The target is a putative Se/S carrier protein-like domain-containing protein from the Terrabacteria group.

Target sequence: MTYLVTFFSHFGAMSFRRLCREKNVEVELMPVPRFLSSSCGTCARFSDLKGLRIDEWPEEVERVVQLTDETTGSFVELYKAHGL

Starting minibinder: MKPKLKNVEVFGDSEKDKKGIYNSLYIFVIKSKDYTEEELKEGVLYILKEYFGIDKEPKSFTVYYNEEHESYFVYVSVDSDKEYTLEQVKNLN

The predicted pose of the binder on its target:
Amino acid sequence: MTYLVTFFSHFGAMSFRRLCREKNVEVELMPVPRFLSSSCGTCARFSDLKGLRIDEWPEEVERVVQLTDETTGSFVELYKAHGL
Amino acid sequence: MKPKLKNVEVFGDSEKDKKGIYNSLYIFVIKSKDYTEEELKEGVLYILKEYFGIDKEPKSFTVYYNEEHESYFVYVSVDSDKEYTLEQVKNLN
């Protein structure tokens, strides 16, 4: 399962990466794919959602999507920050 | 003379691997359309050396031009012997 996370700022992206690494969750920061729009143009890609062990997405997180078909860019939105 | 990048924001963080080496990631956001990849690399390496004390060849250096933000996004990874914290720096001249 591949998840993409978008952020309101690059500071948020870097903070999320640090959170993942503190929890031993592999994460990669990358340009936001063309099928997604975001406030900042960097997203995080990771696979181990259970390993994060969080109850709430951090405040800087804008959207969380689960890729259902990486070839077509199909996804299911798991989270969207209030006001989007 | 080395090019001076304008309108630069830099975001950096580092992590220590099992061998005690800091793996650092830097994201440069450079609001411009007027730089070549060579100019971007020279300017980015200058900033890493002068502001972060990093005088090593990066493990990776990726340039992406984001049309929506009208900016170059430059993703740089480098190994170093010191830790860097989250930081935002603007208007490096």
């Amino acid at each position: 399962m591949t998840y993409l996370v978008t952020f309101f700022s690059h500071f948020g992206a870097m903070s999320f990466r640090r959170l993942c690494r503190e929890k031993n969750v592999e994460v990669e920061l990358m340009p936001v794919p063309r099928f997604l729009s975001s406030s900042c143009g960097t997203c995080a890609r990771f696979s181990d959602l259970k390993g994060l062990r969080i109850d709430e997405w951090p405040e800087e997180v804008e959207r969380v999507v689960q890729l259902t078909d990486e070839t077509t860019g199909s996804f299911v939105e798991l989270y969207k920050a209030h006001g989007l | 003379m080395k090019p001076k990048l304008k309108n630069v924001e830099v975001f950096g963080d580092s992590e220590k691997d099992k061998k005690g080496i800091y793996n650092s990631l830097y994201i440069f956001v450079i609001k411009s359309k007027d730089y070549t990849e060579e100019e971007l690399k020279e300017g980015v390496l200058y900033i890493l050396k002068e502001y972060f004390g990093i005088d090593k060849e990066p493990k990776s250096f990726t340039v992406y031009y984001n049309e929506e933000h009208e900016s170059y996004f430059v993703y740089v990874s480098v190994d170093s012997d010191k830790e860097y914290t989250l930081e935002q720096v603007k208007n490096l001249n």

All structures and binding outcomes here are computed predictions, not measurements.

## Variant 1

Problem: What does G12→V do in the binder's first strand?

Solution: It is expected to enhance affinity, and this variant becomes the incumbent. Valine, like glycine, only grazes target M14, so the benefit may be indirect, perhaps from valine's preference for strands. Elsewhere, binder H69 gains a hydrogen bond to the backbone of target S38.

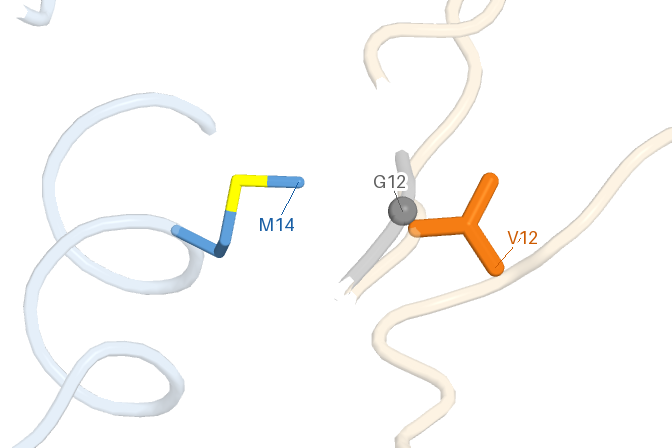
G12→V near target M14, with the old residue gray, the new one orange and the target blue. Each close-up shows one of several predicted models, with close polar atoms joined by dashes; the text counts only contacts that most of the models share.

## Variant 2

Problem: How do E15→V in strand 1 and Y75→I in strand 4 fare together?

Solution: Predicted affinity decreases sharply. Valine lies against target R17, R18 and R21 but cannot keep glutamate's salt bridge to R21. Isoleucine preserves packing against target M30 and P31 but loses tyrosine's hydrogen bond to T42. This pair alone cannot apportion the cost.

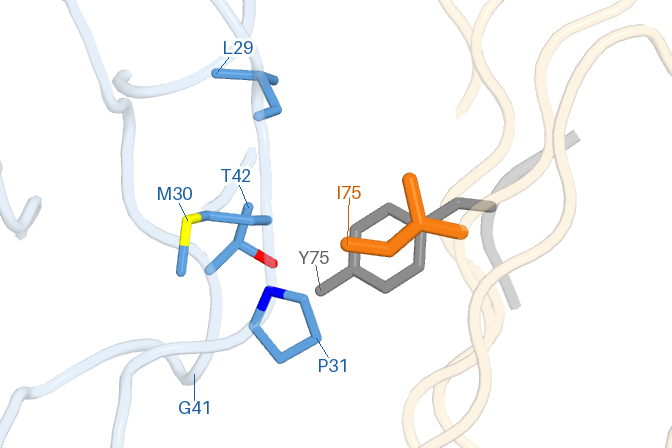
Y75→I among target M30, P31 and T42.

## Variant 3

Problem: What follows when L25→E puts a charge on strand 2?

Solution: The substitution is predicted to be neutral and is not kept. Glutamate retains leucine's contacts with target M14 and R17 but loses L29. The nearby positive charge of R17 may compensate, although no salt bridge appears.

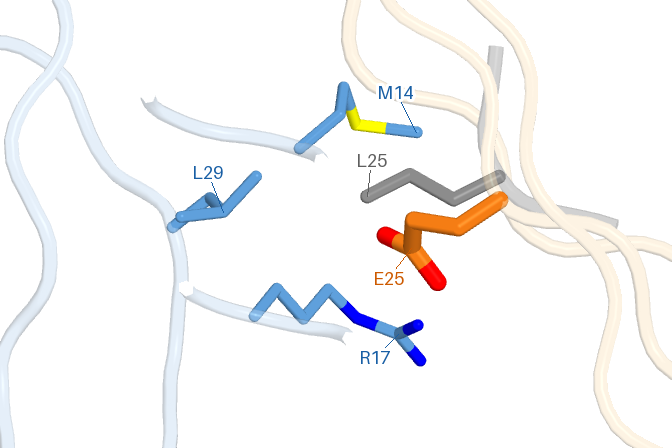
L25→E beside target M14, R17 and L29.

## Variant 4

Problem: What about N66→R in strand 3 with E68→I in the following loop?

Solution: The pair is expected to reduce affinity. Asparagine only brushes target G41, whereas arginine hydrogen-bonds to the backbone of target V32. However, isoleucine gives up glutamate's hydrogen bond to target S37, and binder H69 loses its bonds to the target backbone at S38 and S39. Loosening this polar network probably outweighs the new bond.

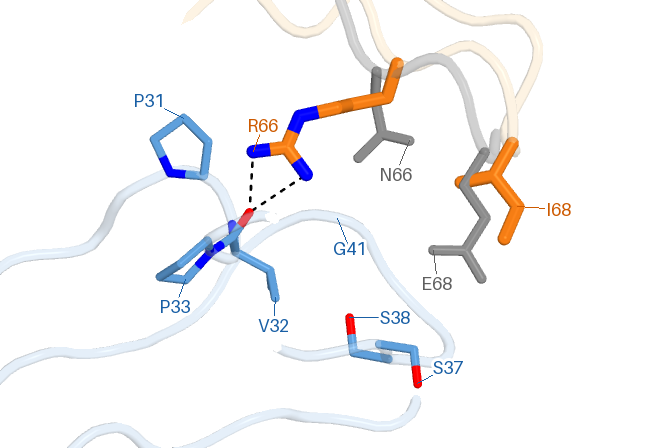
N66→R and E68→I near target V32, S37, S38 and G41.

## Variant 5

Problem: How does L86→Q, in a binder loop, affect binding?

Solution: Predicted affinity decreases. Leucine nestles against F11, M14, S15 and R18 on a target helix, while glutamine keeps only the F11 contact. A polar amide seems a poorer match for this partly greasy patch.

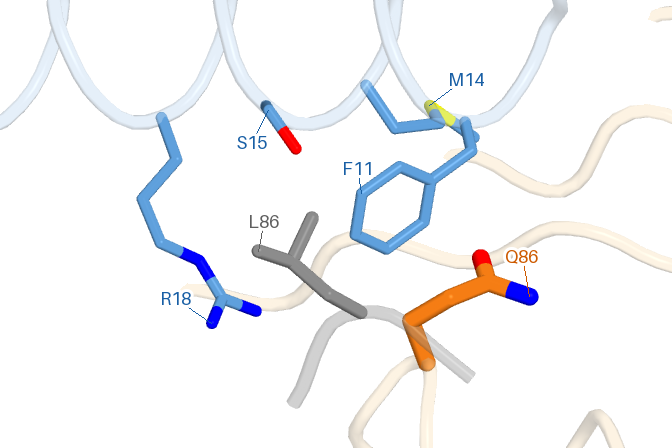
L86→Q facing target F11, M14, S15 and R18.

## Variant 6

Problem: What happens with binder F11→N in strand 1 and Y84→W in a loop?

Solution: Together they are predicted to be strongly deleterious. Phenylalanine rests against target H10 and F11; asparagine touches H10 and M14 instead. Tryptophan loses tyrosine's faint contact with target R18, and binder V29 and L86 also lose packing. The hydrophobic cluster appears disrupted, though either substitution could be responsible.

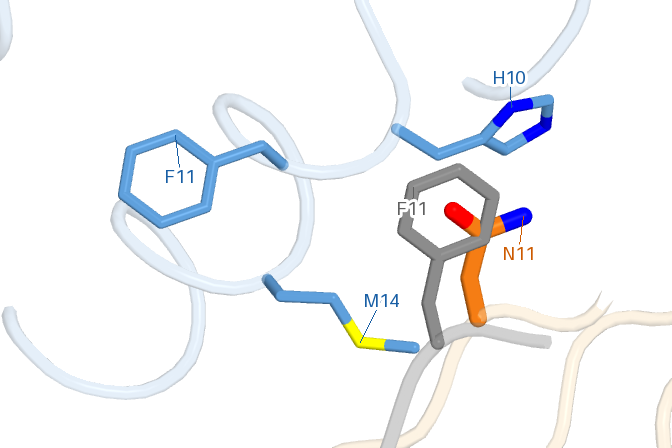
Binder F11→N beside target H10, F11 and M14.

## Variant 7

Problem: Where do E67→N in a loop and F73→R in strand 4 lead?

Solution: They are expected to reduce affinity greatly. Asparagine loses a marginal contact with target R34. Phenylalanine covers target H10, C40 and G41, while arginine keeps H10 and hydrogen-bonds to the C40 backbone. Placing a charge in this packed site may be costly, but its effect is not isolated.

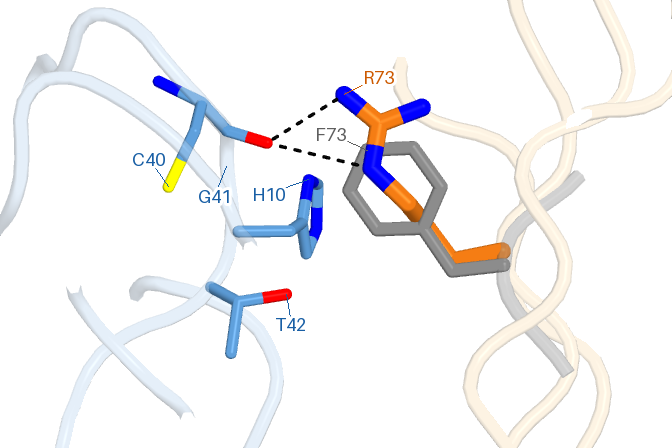
F73→R near target H10, C40 and G41.

## Variant 8

Problem: What does E15→M do on its own?

Solution: Predicted affinity is essentially unchanged, and the incumbent stays. Methionine still leans on target R21, without the salt bridge. That bridge therefore looks dispensable, which casts suspicion on Y75→I in variant 2, although valine need not behave like methionine.

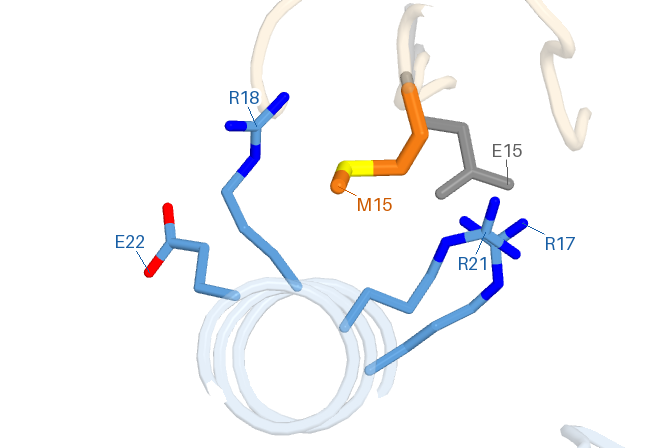
E15→M beside target R17, R18 and R21.

## Variant 9

Problem: How does N66→D in strand 3 compare with the incumbent?

Solution: It is predicted to be beneficial and joins G12→V in the new incumbent. Aspartate adds a negative charge at similar size but, like asparagine, only skims target G41. Binder F73 loses its contact with target C40. These contacts do not explain the gain.

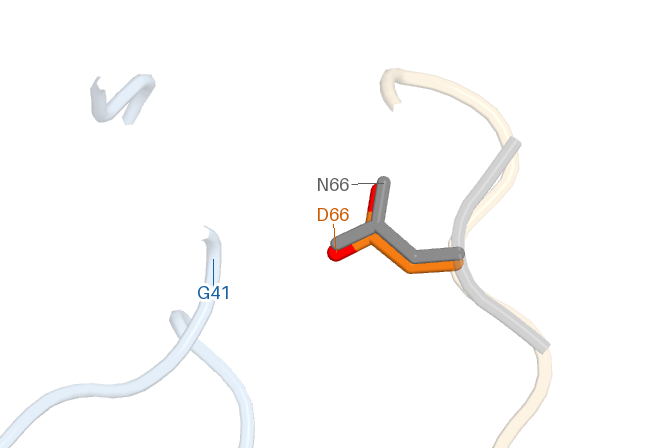
N66→D near target G41.

## Variant 10

Problem: What comes of S71→Y in strand 4?

Solution: Predicted affinity decreases. Serine has no lasting target contact, while tyrosine hydrogen-bonds to target H10 and the G41 backbone. Other bonds form too, but binder L25 leaves target L29 and binder L86 leaves target R18. Accommodating the large ring may cost packing elsewhere.

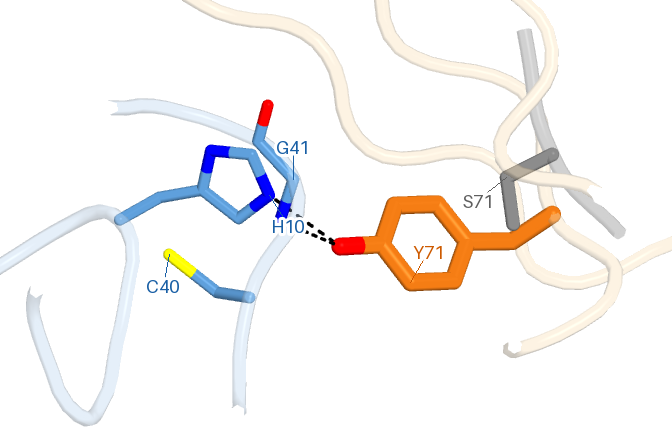
S71→Y beside target H10, C40 and G41.

## Variant 11

Problem: What if S71→Y comes with the loop substitution Y84→F?

Solution: This pair is predicted to be strongly deleterious. Y71 now makes no stable target contact, and phenylalanine loses Y84's light touch on target R18. Binder E68 and H69 lose their hydrogen bonds to target S37, S38 and S39. Comparison with variant 10 suggests that the Y84 hydroxyl matters in this setting, perhaps by supporting the binder's shape.

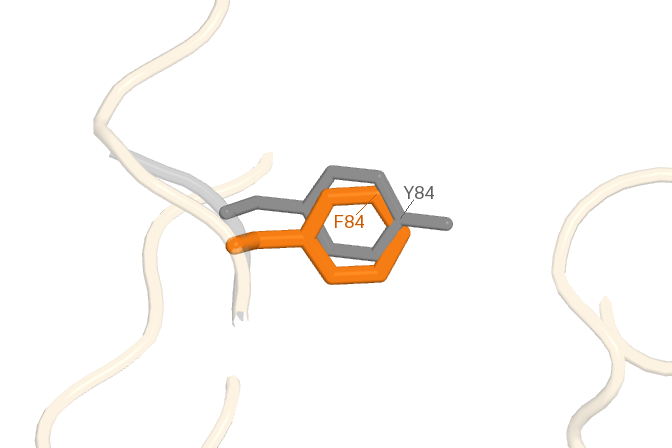
Y84→F, with no target residue close enough to draw.

## Variant 12

Problem: What is the effect of V29→R in strand 2?

Solution: It is expected to reduce affinity substantially. Valine sits against target H10, whereas arginine finds no steady partner, and binder F11 separates from target F11. The site seems to suit a compact nonpolar side chain better than a long, charged one.

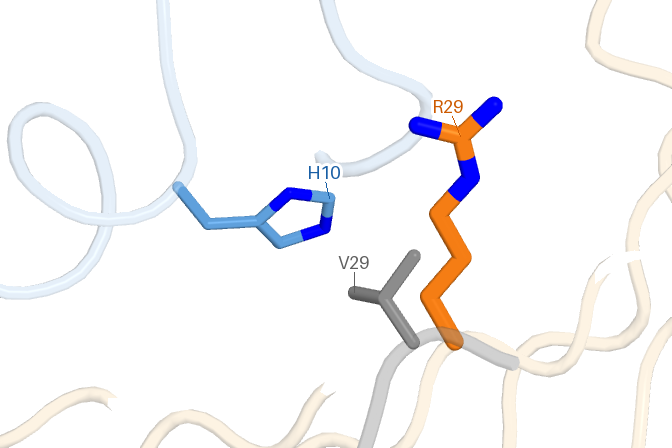
V29→R near target H10.

## Variant 13

Problem: How does Y75→S, which keeps a hydroxyl on a smaller side chain, perform?

Solution: Predicted affinity decreases steeply. Tyrosine lies against target P31 and hydrogen-bonds to T42; serine does neither, presumably because it is too short. Binder S14, L25 and I27 also lose contacts, suggesting that the ring helps seat the wider sheet.

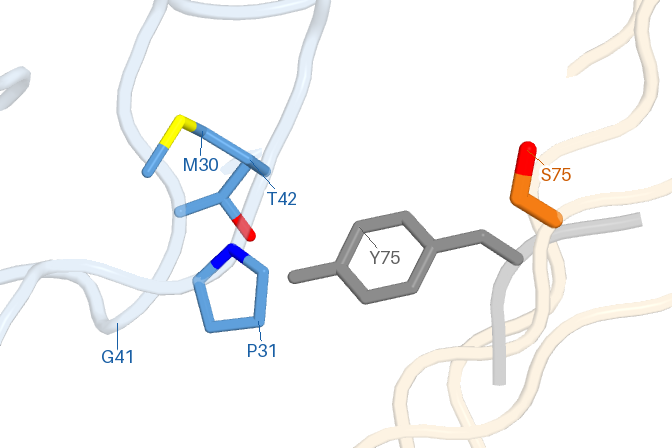
Y75→S facing target M30, P31 and T42.

## Variant 14

Problem: What results from E68→Y in a loop and Q88→H in strand 5?

Solution: The combination is predicted to be neutral and is not carried forward. Tyrosine trades glutamate's hydrogen bond and packing with target S37 for a glancing contact with S38. Histidine loses glutamine's slight contact with target F11. The S37 bond by itself appears expendable.

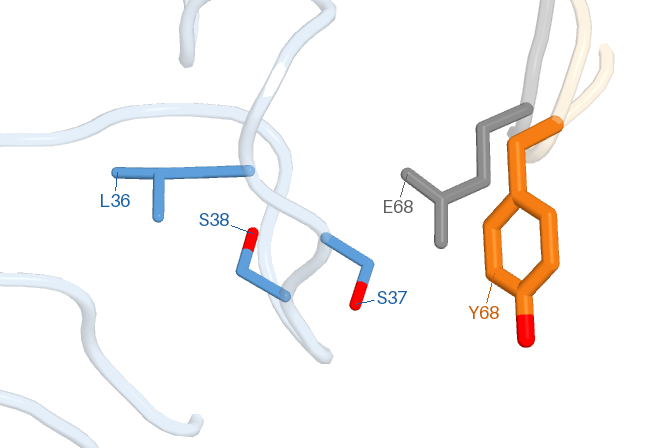
E68→Y near target L36, S37 and S38.

## Variant 15

Problem: How do Y64→F in strand 3 and Y75→L in strand 4 act together?

Solution: They are expected to reduce affinity greatly. F64 preserves the packing against target P31. Leucine loses Y75's hold on target P31 and T42 and scarcely reaches L29. Position 75 is the likelier cause, given variant 13, though Y64→F is not tested alone.

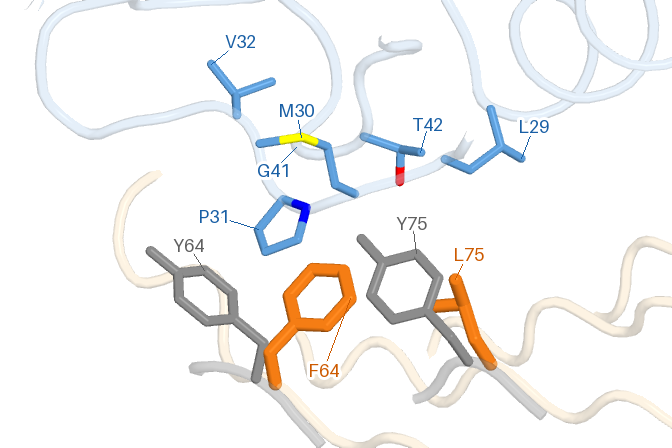
Y64→F and Y75→L near target L29, P31 and T42.

## Variant 16

Problem: What happens when S71→Y is paired with F73→I on the same strand?

Solution: Predicted affinity increases, and both substitutions enter the incumbent. Unlike serine, Y71 presses against target H10 and hydrogen-bonds to it and to the G41 backbone. Isoleucine maintains phenylalanine's contacts with both residues. Only F73→I separates this design from variant 10, so it is predicted to be beneficial when Y71 is present. The two side chains share a face of the strand, and the smaller isoleucine plausibly makes room for tyrosine.

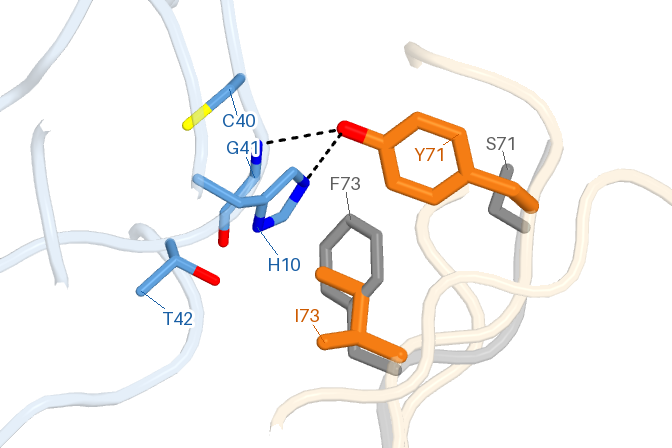
S71→Y and F73→I beside target H10, C40 and G41.

## The resulting design

The best design carries G12→V, N66→D, S71→Y and F73→I. Its predicted affinity is far above that of the start, and its interface is modelled with confidence.

Final sequence: MKPKLKNVEVFVDSEKDKKGIYNSLYIFVIKSKDYTEEELKEGVLYILKEYFGIDKEPKSFTVYYDEEHEYYIVYVSVDSDKEYTLEQVKNLN

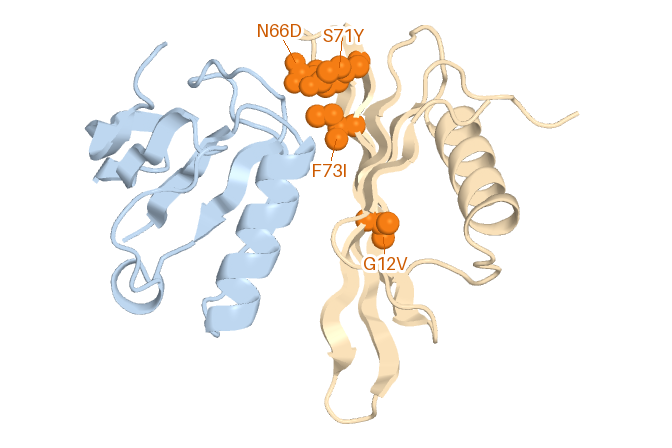
The final complex, with the target pale blue, the binder pale orange and the substituted side chains as orange spheres.

## What this target wants

The predictions favor a nonpolar surface against the target helix bearing H10, F11 and M14. Binder F11, I27, V29 and L86 supply it, while position 25 tolerates glutamate. Binder D13 and E15 pair with target R18 and R21, though methionine serves about as well at 15.

They also favor tyrosine at binder position 75, reaching target P31 and T42; every variant replacing it has much lower predicted affinity. Binder H69 supplies hydrogen bonds to the target backbone at S38 and S39. Against target H10 and G41, binder Y71 is favored with the smaller I73 beside it. Binder V12 and D66 are preferred despite little direct contact.

The models argue against arginine at binder position 29 and possibly 73, glutamine at 86, and Y71 alongside F73. Replacing binder F11 or Y84 also looks risky. A new hydrogen bond is best judged together with the packing gained or lost around it.